# Designing a nanobody against a DUF4248 domain-containing protein

Target, a DUF4248 domain-containing protein from Bacteroidales: MKNSNCETMGDEAEELPVHPYSKSELARAYAPEIGDRSALNRLSRWMRRNEELYSALLQTGYRPTQQIFTCKQVGLIFEYLGRP

Starting nanobody, numbered sequentially along the chain: QVQLVESGGGLVQAGGSLRLACIASGRTSSLIVVAWFRQAPGKEREFVAAIHLNLGRTYYGESVKGRFTISRDNAKNTVYLQMNRLKPEDTAVYFCAAAKRFSRDLPDPSKYRFWGQGTQVTVSS

Folding the sequences together gives this model.
């Protein structure tokens, strides 16, 4: 079954694509001007503060100890927070 | 739930300035975008400006670009619209709108879940 491929929603060639990223990669994309730990904390705070996003992430099986976001999780993050 | 209240509307002469405020209350922690729309009598709502509450990125409709500035004060849960060099064509009811999801289609009113009741801005010539 190949219907589980990452699906890009409205991507343009020059934007960050929807695919798996490490948490640190994605956090740096949102906050390239600060250190990795601070960027991770900021992204985590943004995710938790957005109740709809966080509930949707939990429904995908998201755990705070994960180190890599799946395609689906990245899609949700971009949908709610916008692309970095 | 989220409530939005606009203030700062009124009567001003052409060339003047006005500052609108959109004050959010209730469960505001998940809001991601606030926008201003305006509606003149007999016309459809027109997108004016938006701000991403986390990233601080701002967006403007073409008719107001360079004259209006949107900004935020997250500590007060308030978004401002500074309107400079006002024209009679800016006369409208101005609505604050907000959403918990960010959409690239910012001018589409259907992308915003929460709306204020509006504040009248009248620009006399």
């Amino acid at each position: 079954m190949k219907n589980s491929n990452c699906e890009t929603m409205g991507d343009e060639a020059e934007e960050l694509p929807v695919h798996p990223y490490s948490k640190s990669e994605l956090a740096r994309a949102y906050a390239p001007e600060i250190g990795d730990r601070s960027a991770l904390n900021r992204l985590s705070r943004w995710m938790r503060r957005n109740e709809e996003l966080y509930s949707a992430l939990l429904q995908t099986g998201y755990r705070p100890t994960q180190q890599i976001f799946t395609c689906k999780q990245v899609g949700l993050i971009f949908e709610y927070l916008g692309r970095p | 739930q989220v409530q939005l209240v606009e203030s700062g509307g009124g009567l001003v002469q052409a060339g003047g300035s006005l500052r609108l405020a959109c004050i959010a209350s209730g469960r505001t922690s998940s809001l991601i975008v606030v926008a201003w729309f305006r509606q003149a009598p007999g016309k459809e709502r027109e997108f004016v400006a938006a701000i991403h509450l986390n990233l601080g990125r701002t967006y403007y409709g073409e008719s107001v670009k360079g004259r209006f500035t949107i900004s935020r004060d997250n500590a007060k849960n308030t978004v401002y619209l500074q309107m400079n060099r006002l024209k009679p064509e800016d006369t409208a009811v101005y609505f604050c709108a907000a959403a918990k999801r960010f959409s690239r289609d910012l001018p589409d009113p259907s992308k915003y879940r929460f709306w204020g009741q509006g504040t009248q801005v009248t620009v006399s010539s």

All structures and binding outcomes here are computed predictions, and none has been measured.

## Variant 1

Q: What does tyrosine in place of the binder's Leu55, in CDR2, do?

A: Predicted affinity falls. Neither design settles into a reliable modelled position on the target, so contacts offer no explanation. The starting nanobody remains the template, the best design so far.

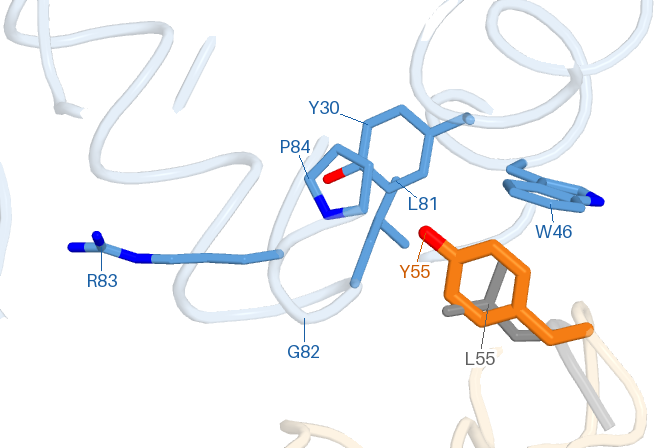
Tyrosine (orange) in place of Leu55 (gray), with target residues including Tyr30, Arg83 and Pro84 in blue. These views use one predicted model apiece and draw its polar contacts as dashes; the discussion ignores those that don't recur across predictions.

## Variant 2

Q: What about phenylalanine in place of neighbouring Asn54?

A: Predicted affinity rises sharply, and this becomes the template. Where the binding arrangement was uncertain, Phe54 now nestles against the target's helical residues Tyr30, Arg42, Leu43, Trp46 and Leu81, with a backbone hydrogen bond to Arg42. A nonpolar ring probably suits this largely hydrophobic patch better than a small amide.

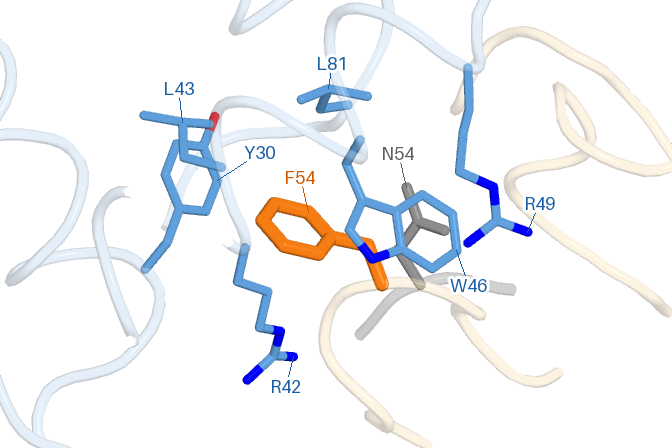
Phenylalanine in place of Asn54, with target Tyr30, Arg42, Leu43, Trp46 and Leu81.

## Variant 3

Q: How does tryptophan in place of Phe102, in CDR3, fare?

A: It outperforms the template in silico and is carried forward. Both residues form a backbone-to-backbone hydrogen bond with target Tyr80 and rest against Gly82. The contacts do not explain the gain, though a broader ring may cover the glycine more fully.

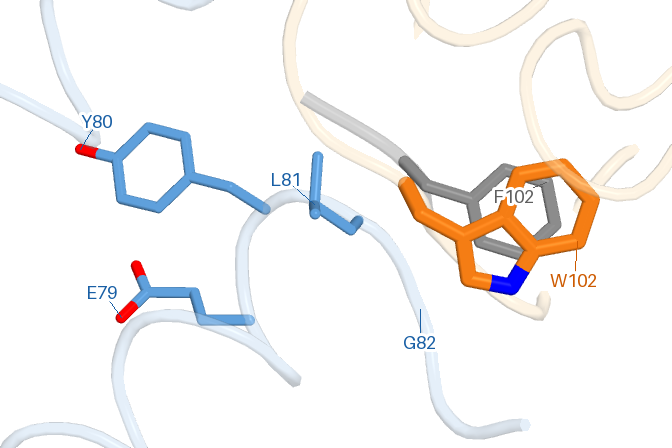
Tryptophan in place of Phe102, with target Tyr80 and Gly82.

## Variant 4

Q: What follows from leucine in place of Phe54 together with tyrosine in place of Trp102?

A: Predicted affinity is much lower. Of Phe54's target partners, leucine keeps only Trp46. Tyr102 preserves the tryptophan's contacts, and binder Arg101 gains a salt bridge to target Glu52. The loss at 54 is a plausible cause, but neither mutation is isolated.

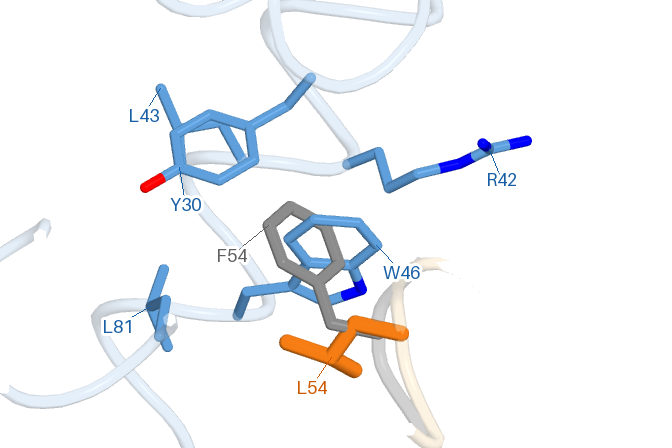
Leucine in place of Phe54, with target Tyr30, Arg42, Leu43, Trp46 and Leu81.

## Variant 5

Q: What happens with tyrosine in place of the binder's Ser30, in CDR1?

A: The mutation is predicted to be very damaging. Tyrosine keeps serine's packing and backbone hydrogen bond with target Asn50. However, binder Lys100 loses its own backbone hydrogen bond to Asn50 while gaining a salt bridge to target Glu52. The bulk may disturb nearby loops.

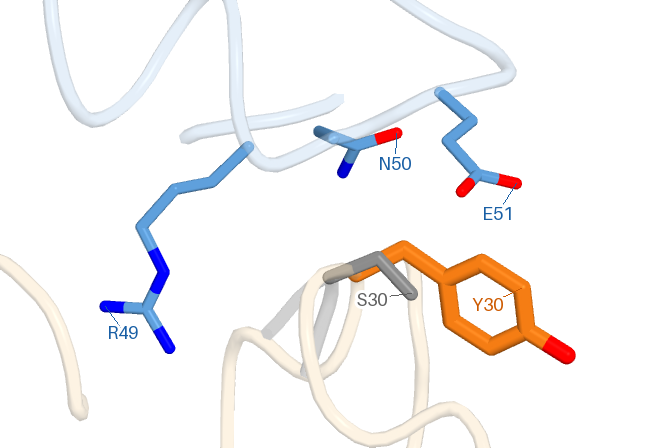
Tyrosine in place of Ser30, with target Arg49, Asn50 and Glu51.

## Variant 6

Q: And asparagine in place of Ser30?

A: This variant underperforms in silico. It still touches target Asn50, but the backbone hydrogen bond disappears. Even a modestly larger side chain may fit poorly here.

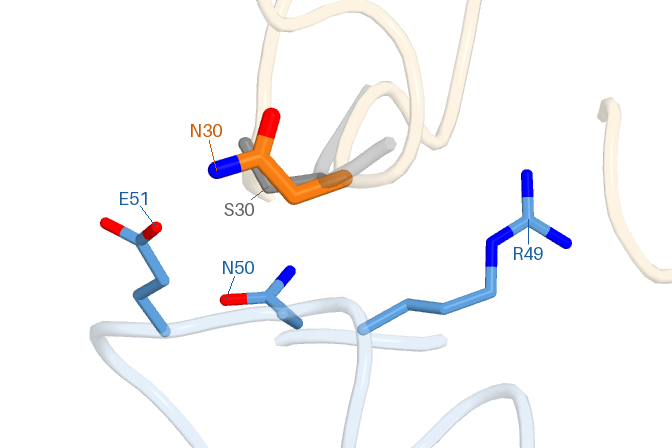
Asparagine in place of Ser30, with target Arg49, Asn50 and Glu51.

## Variant 7

Q: What comes of threonine in place of Ile32, in CDR1?

A: Predicted affinity falls steeply. Isoleucine spans target Trp46 and Leu81, whereas threonine reaches only Leu81. Smaller and more polar, it probably covers this hydrophobic surface less well.

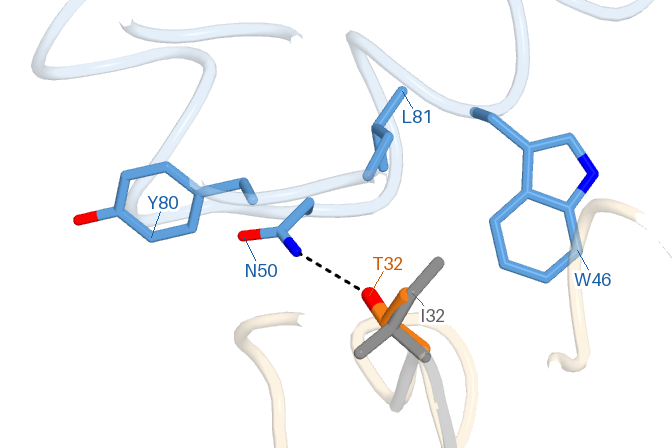
Threonine in place of Ile32, with target Trp46 and Leu81.

## Variant 8

Q: How does tryptophan in place of Phe54 compare?

A: It underperforms badly in silico. The larger ring retains target Trp46 and Leu81 but loses Tyr30, Arg42 and Leu43. Binder Ser29 and Leu53 also stop packing against target Arg49 and Trp46, respectively. Together with the leucine variant, this suggests a site that selects for phenylalanine's shape as well as its hydrophobicity.

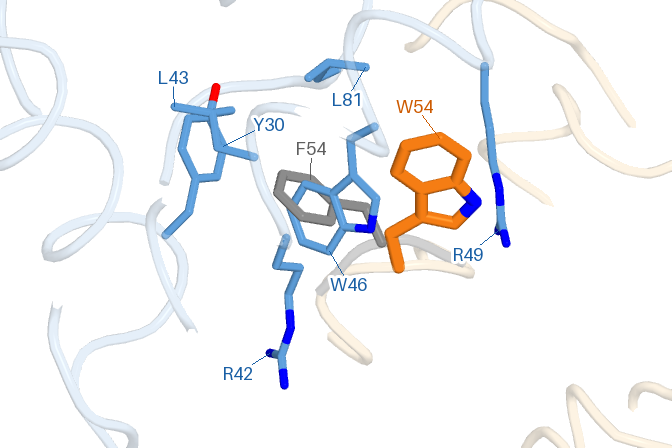
Tryptophan in place of Phe54, with target Tyr30, Arg42, Leu43, Trp46 and Leu81.

## Variant 9

Q: What does serine in place of Arg57, in CDR2, change?

A: Predicted affinity is lower. Arginine hydrogen-bonds to the backbone of the target's terminal Pro84, while serine, probably too short, makes no lasting contact. New contacts from binder Arg101 to target Glu52 and binder Trp102 to target Leu81 apparently do not compensate.

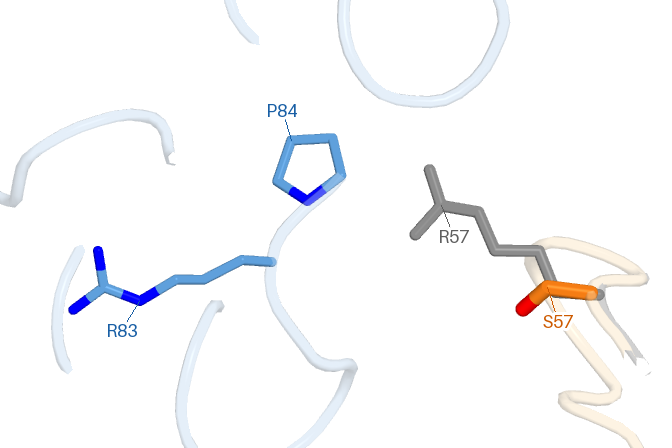
Serine in place of Arg57, with target Arg83 and Pro84.

## Variant 10

Q: What is the effect of methionine in place of Leu53, in CDR2?

A: It is predicted to be tolerated, with little change, and the template stays. Both side chains lie against target Trp46, which seems to accept either of these similarly sized hydrophobic groups.

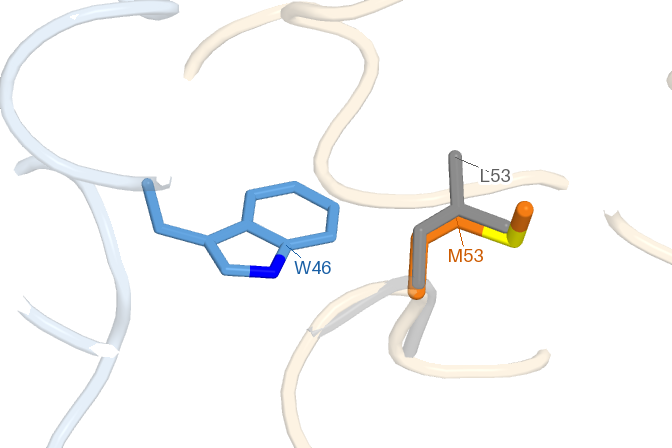
Methionine in place of Leu53, with target Trp46.

## Variant 11

Q: What about isoleucine in place of Leu31, in CDR1, plus tyrosine in place of Arg113, in CDR3?

A: Predicted affinity falls. Either residue at 31 only grazes target Trp46. Tyrosine loses Arg113's faint contact with target Glu52, which gains a salt bridge from binder Arg101. Removing a positive charge near this acid may matter, but the mutations' effects cannot be separated.

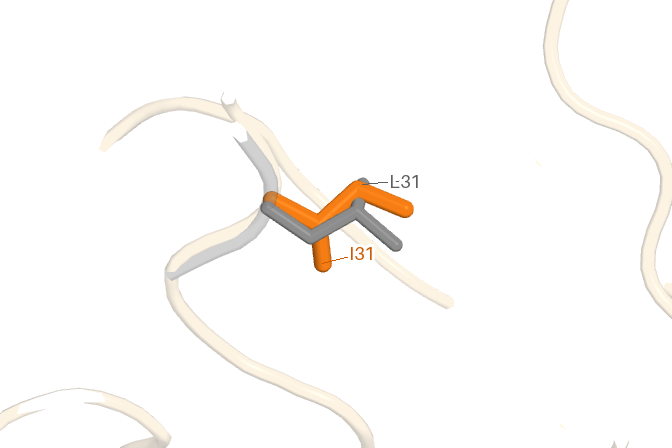
Isoleucine in place of Leu31, with no target residue near enough to draw.

## Variant 12

Q: How do lysine in place of Arg101 and threonine in place of Pro109, both in CDR3, perform?

A: Predicted affinity is higher, and both join the template. Like arginine, lysine lies against target Glu79 and Tyr80 and forms a salt bridge with Glu79. Neither residue at 109 holds a contact with the target. The contacts leave the gain unexplained, and neither mutation can be credited alone.

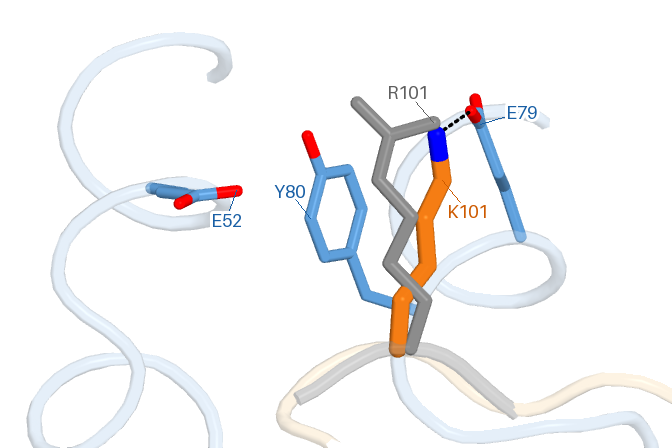
Lysine in place of Arg101, with target Glu52, Glu79 and Tyr80.

## Variant 13

Q: What results from tyrosine in place of Lys101?

A: Predicted affinity drops sharply. Tyrosine still meets target Tyr80 but loses both the packing and the salt bridge with Glu79, although binder Lys100 gains a bridge to target Glu52. Position 101 appears to need a positive charge.

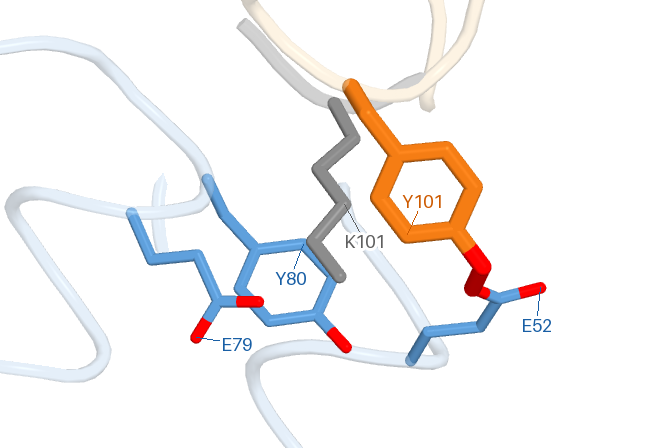
Tyrosine in place of Lys101, with target Glu52, Glu79 and Tyr80.

## Variant 14

Q: What about isoleucine in place of Leu55 with proline in place of Lys101?

A: The pair is predicted to be strongly damaging. Isoleucine keeps leucine's contact with target Tyr30, but proline only brushes target Glu79 and Tyr80, forming no salt bridge. Binder Arg113 also loses the bridge it makes to target Glu52 in this template. Charge loss at 101 fits the previous variant, though isoleucine may contribute.

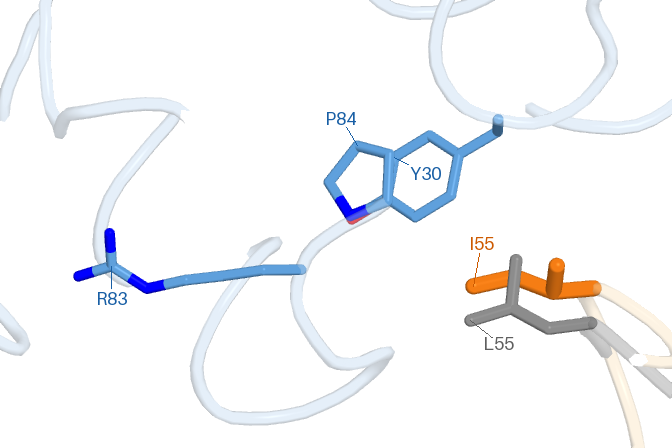
Isoleucine in place of Leu55, with target Tyr30, Arg83 and Pro84.

## Variant 15

Q: How does tyrosine in place of Ser30 fare on the current template?

A: Predicted affinity is again far lower. Both residues touch target Asn50, but binder Arg113 loses its salt bridge to target Glu52. As before, the bulk seems to unsettle contacts elsewhere.

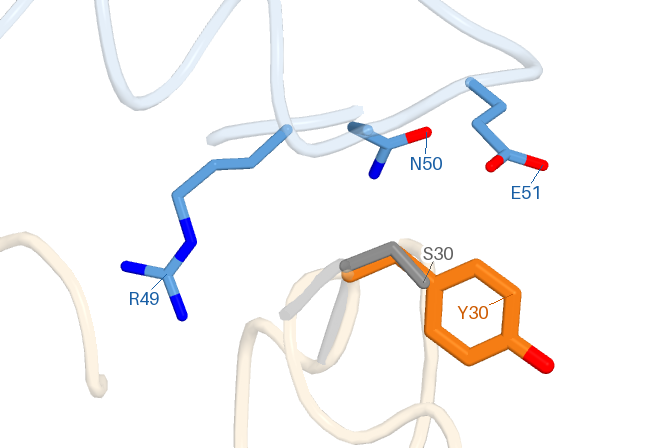
Tyrosine in place of Ser30, with target Arg49, Asn50 and Glu51.

## Variant 16

Q: What does phenylalanine in place of Leu55 do?

A: It underperforms by a wide margin in silico. The ring keeps target Tyr30 and adds Arg83 and Pro84, while binder Ser29 gains a hydrogen bond to the backbone of target Arg49. These added contacts do not explain the loss, and show that touching more need not improve a prediction.

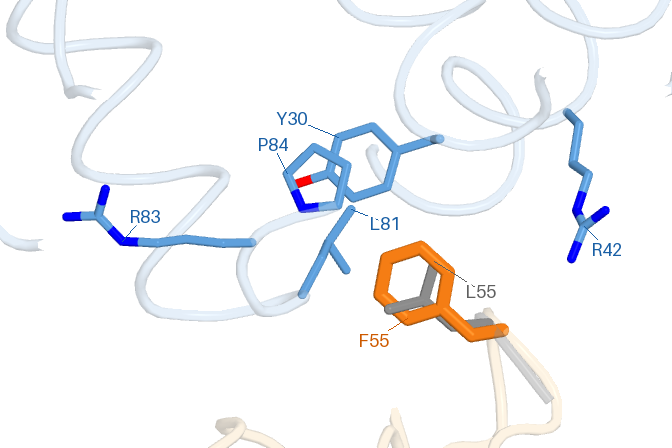
Phenylalanine in place of Leu55, with target Tyr30, Arg83 and Pro84.

## What this target wants

The best design is variant 12, carrying Phe54, Lys101, Trp102 and Thr109. It has a confidently modelled interface and far higher predicted affinity than the start.

Its sequence: QVQLVESGGGLVQAGGSLRLACIASGRTSSLIVVAWFRQAPGKEREFVAAIHLFLGRTYYGESVKGRFTISRDNAKNTVYLQMNRLKPEDTAVYFCAAAKKWSRDLPDTSKYRFWGQGTQVTVSS

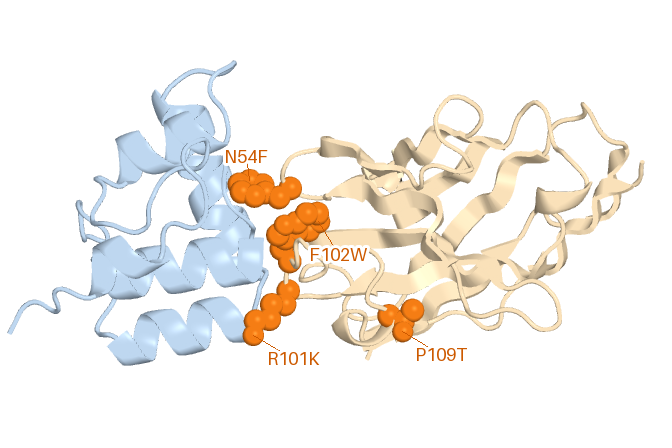
The final complex, with the target pale blue, the binder pale orange and the mutated side chains as orange spheres.

The predictions favor a hydrophobic centre: binder Phe54 among target Tyr30, Arg42, Leu43, Trp46 and Leu81, supported by Ile32 and by leucine or methionine at 53. They also favor binder Trp102 against target Gly82, a small serine at binder position 30, and Arg57 reaching the backbone of target Pro84.

Around this centre, they favor positive charge, most clearly at binder position 101 opposite target Glu79. In the final model, binder Arg27 and Lys100 also pair with target Glu51, binder Arg104 with target Glu12 and Glu15, and binder Arg113 with target Glu52, though none of these was tested alone.

On the binder, the predictions argue against resizing Phe54, enlarging Ser30, putting threonine at 32, shortening Arg57, removing the charge at 101 or placing an aromatic ring at 55.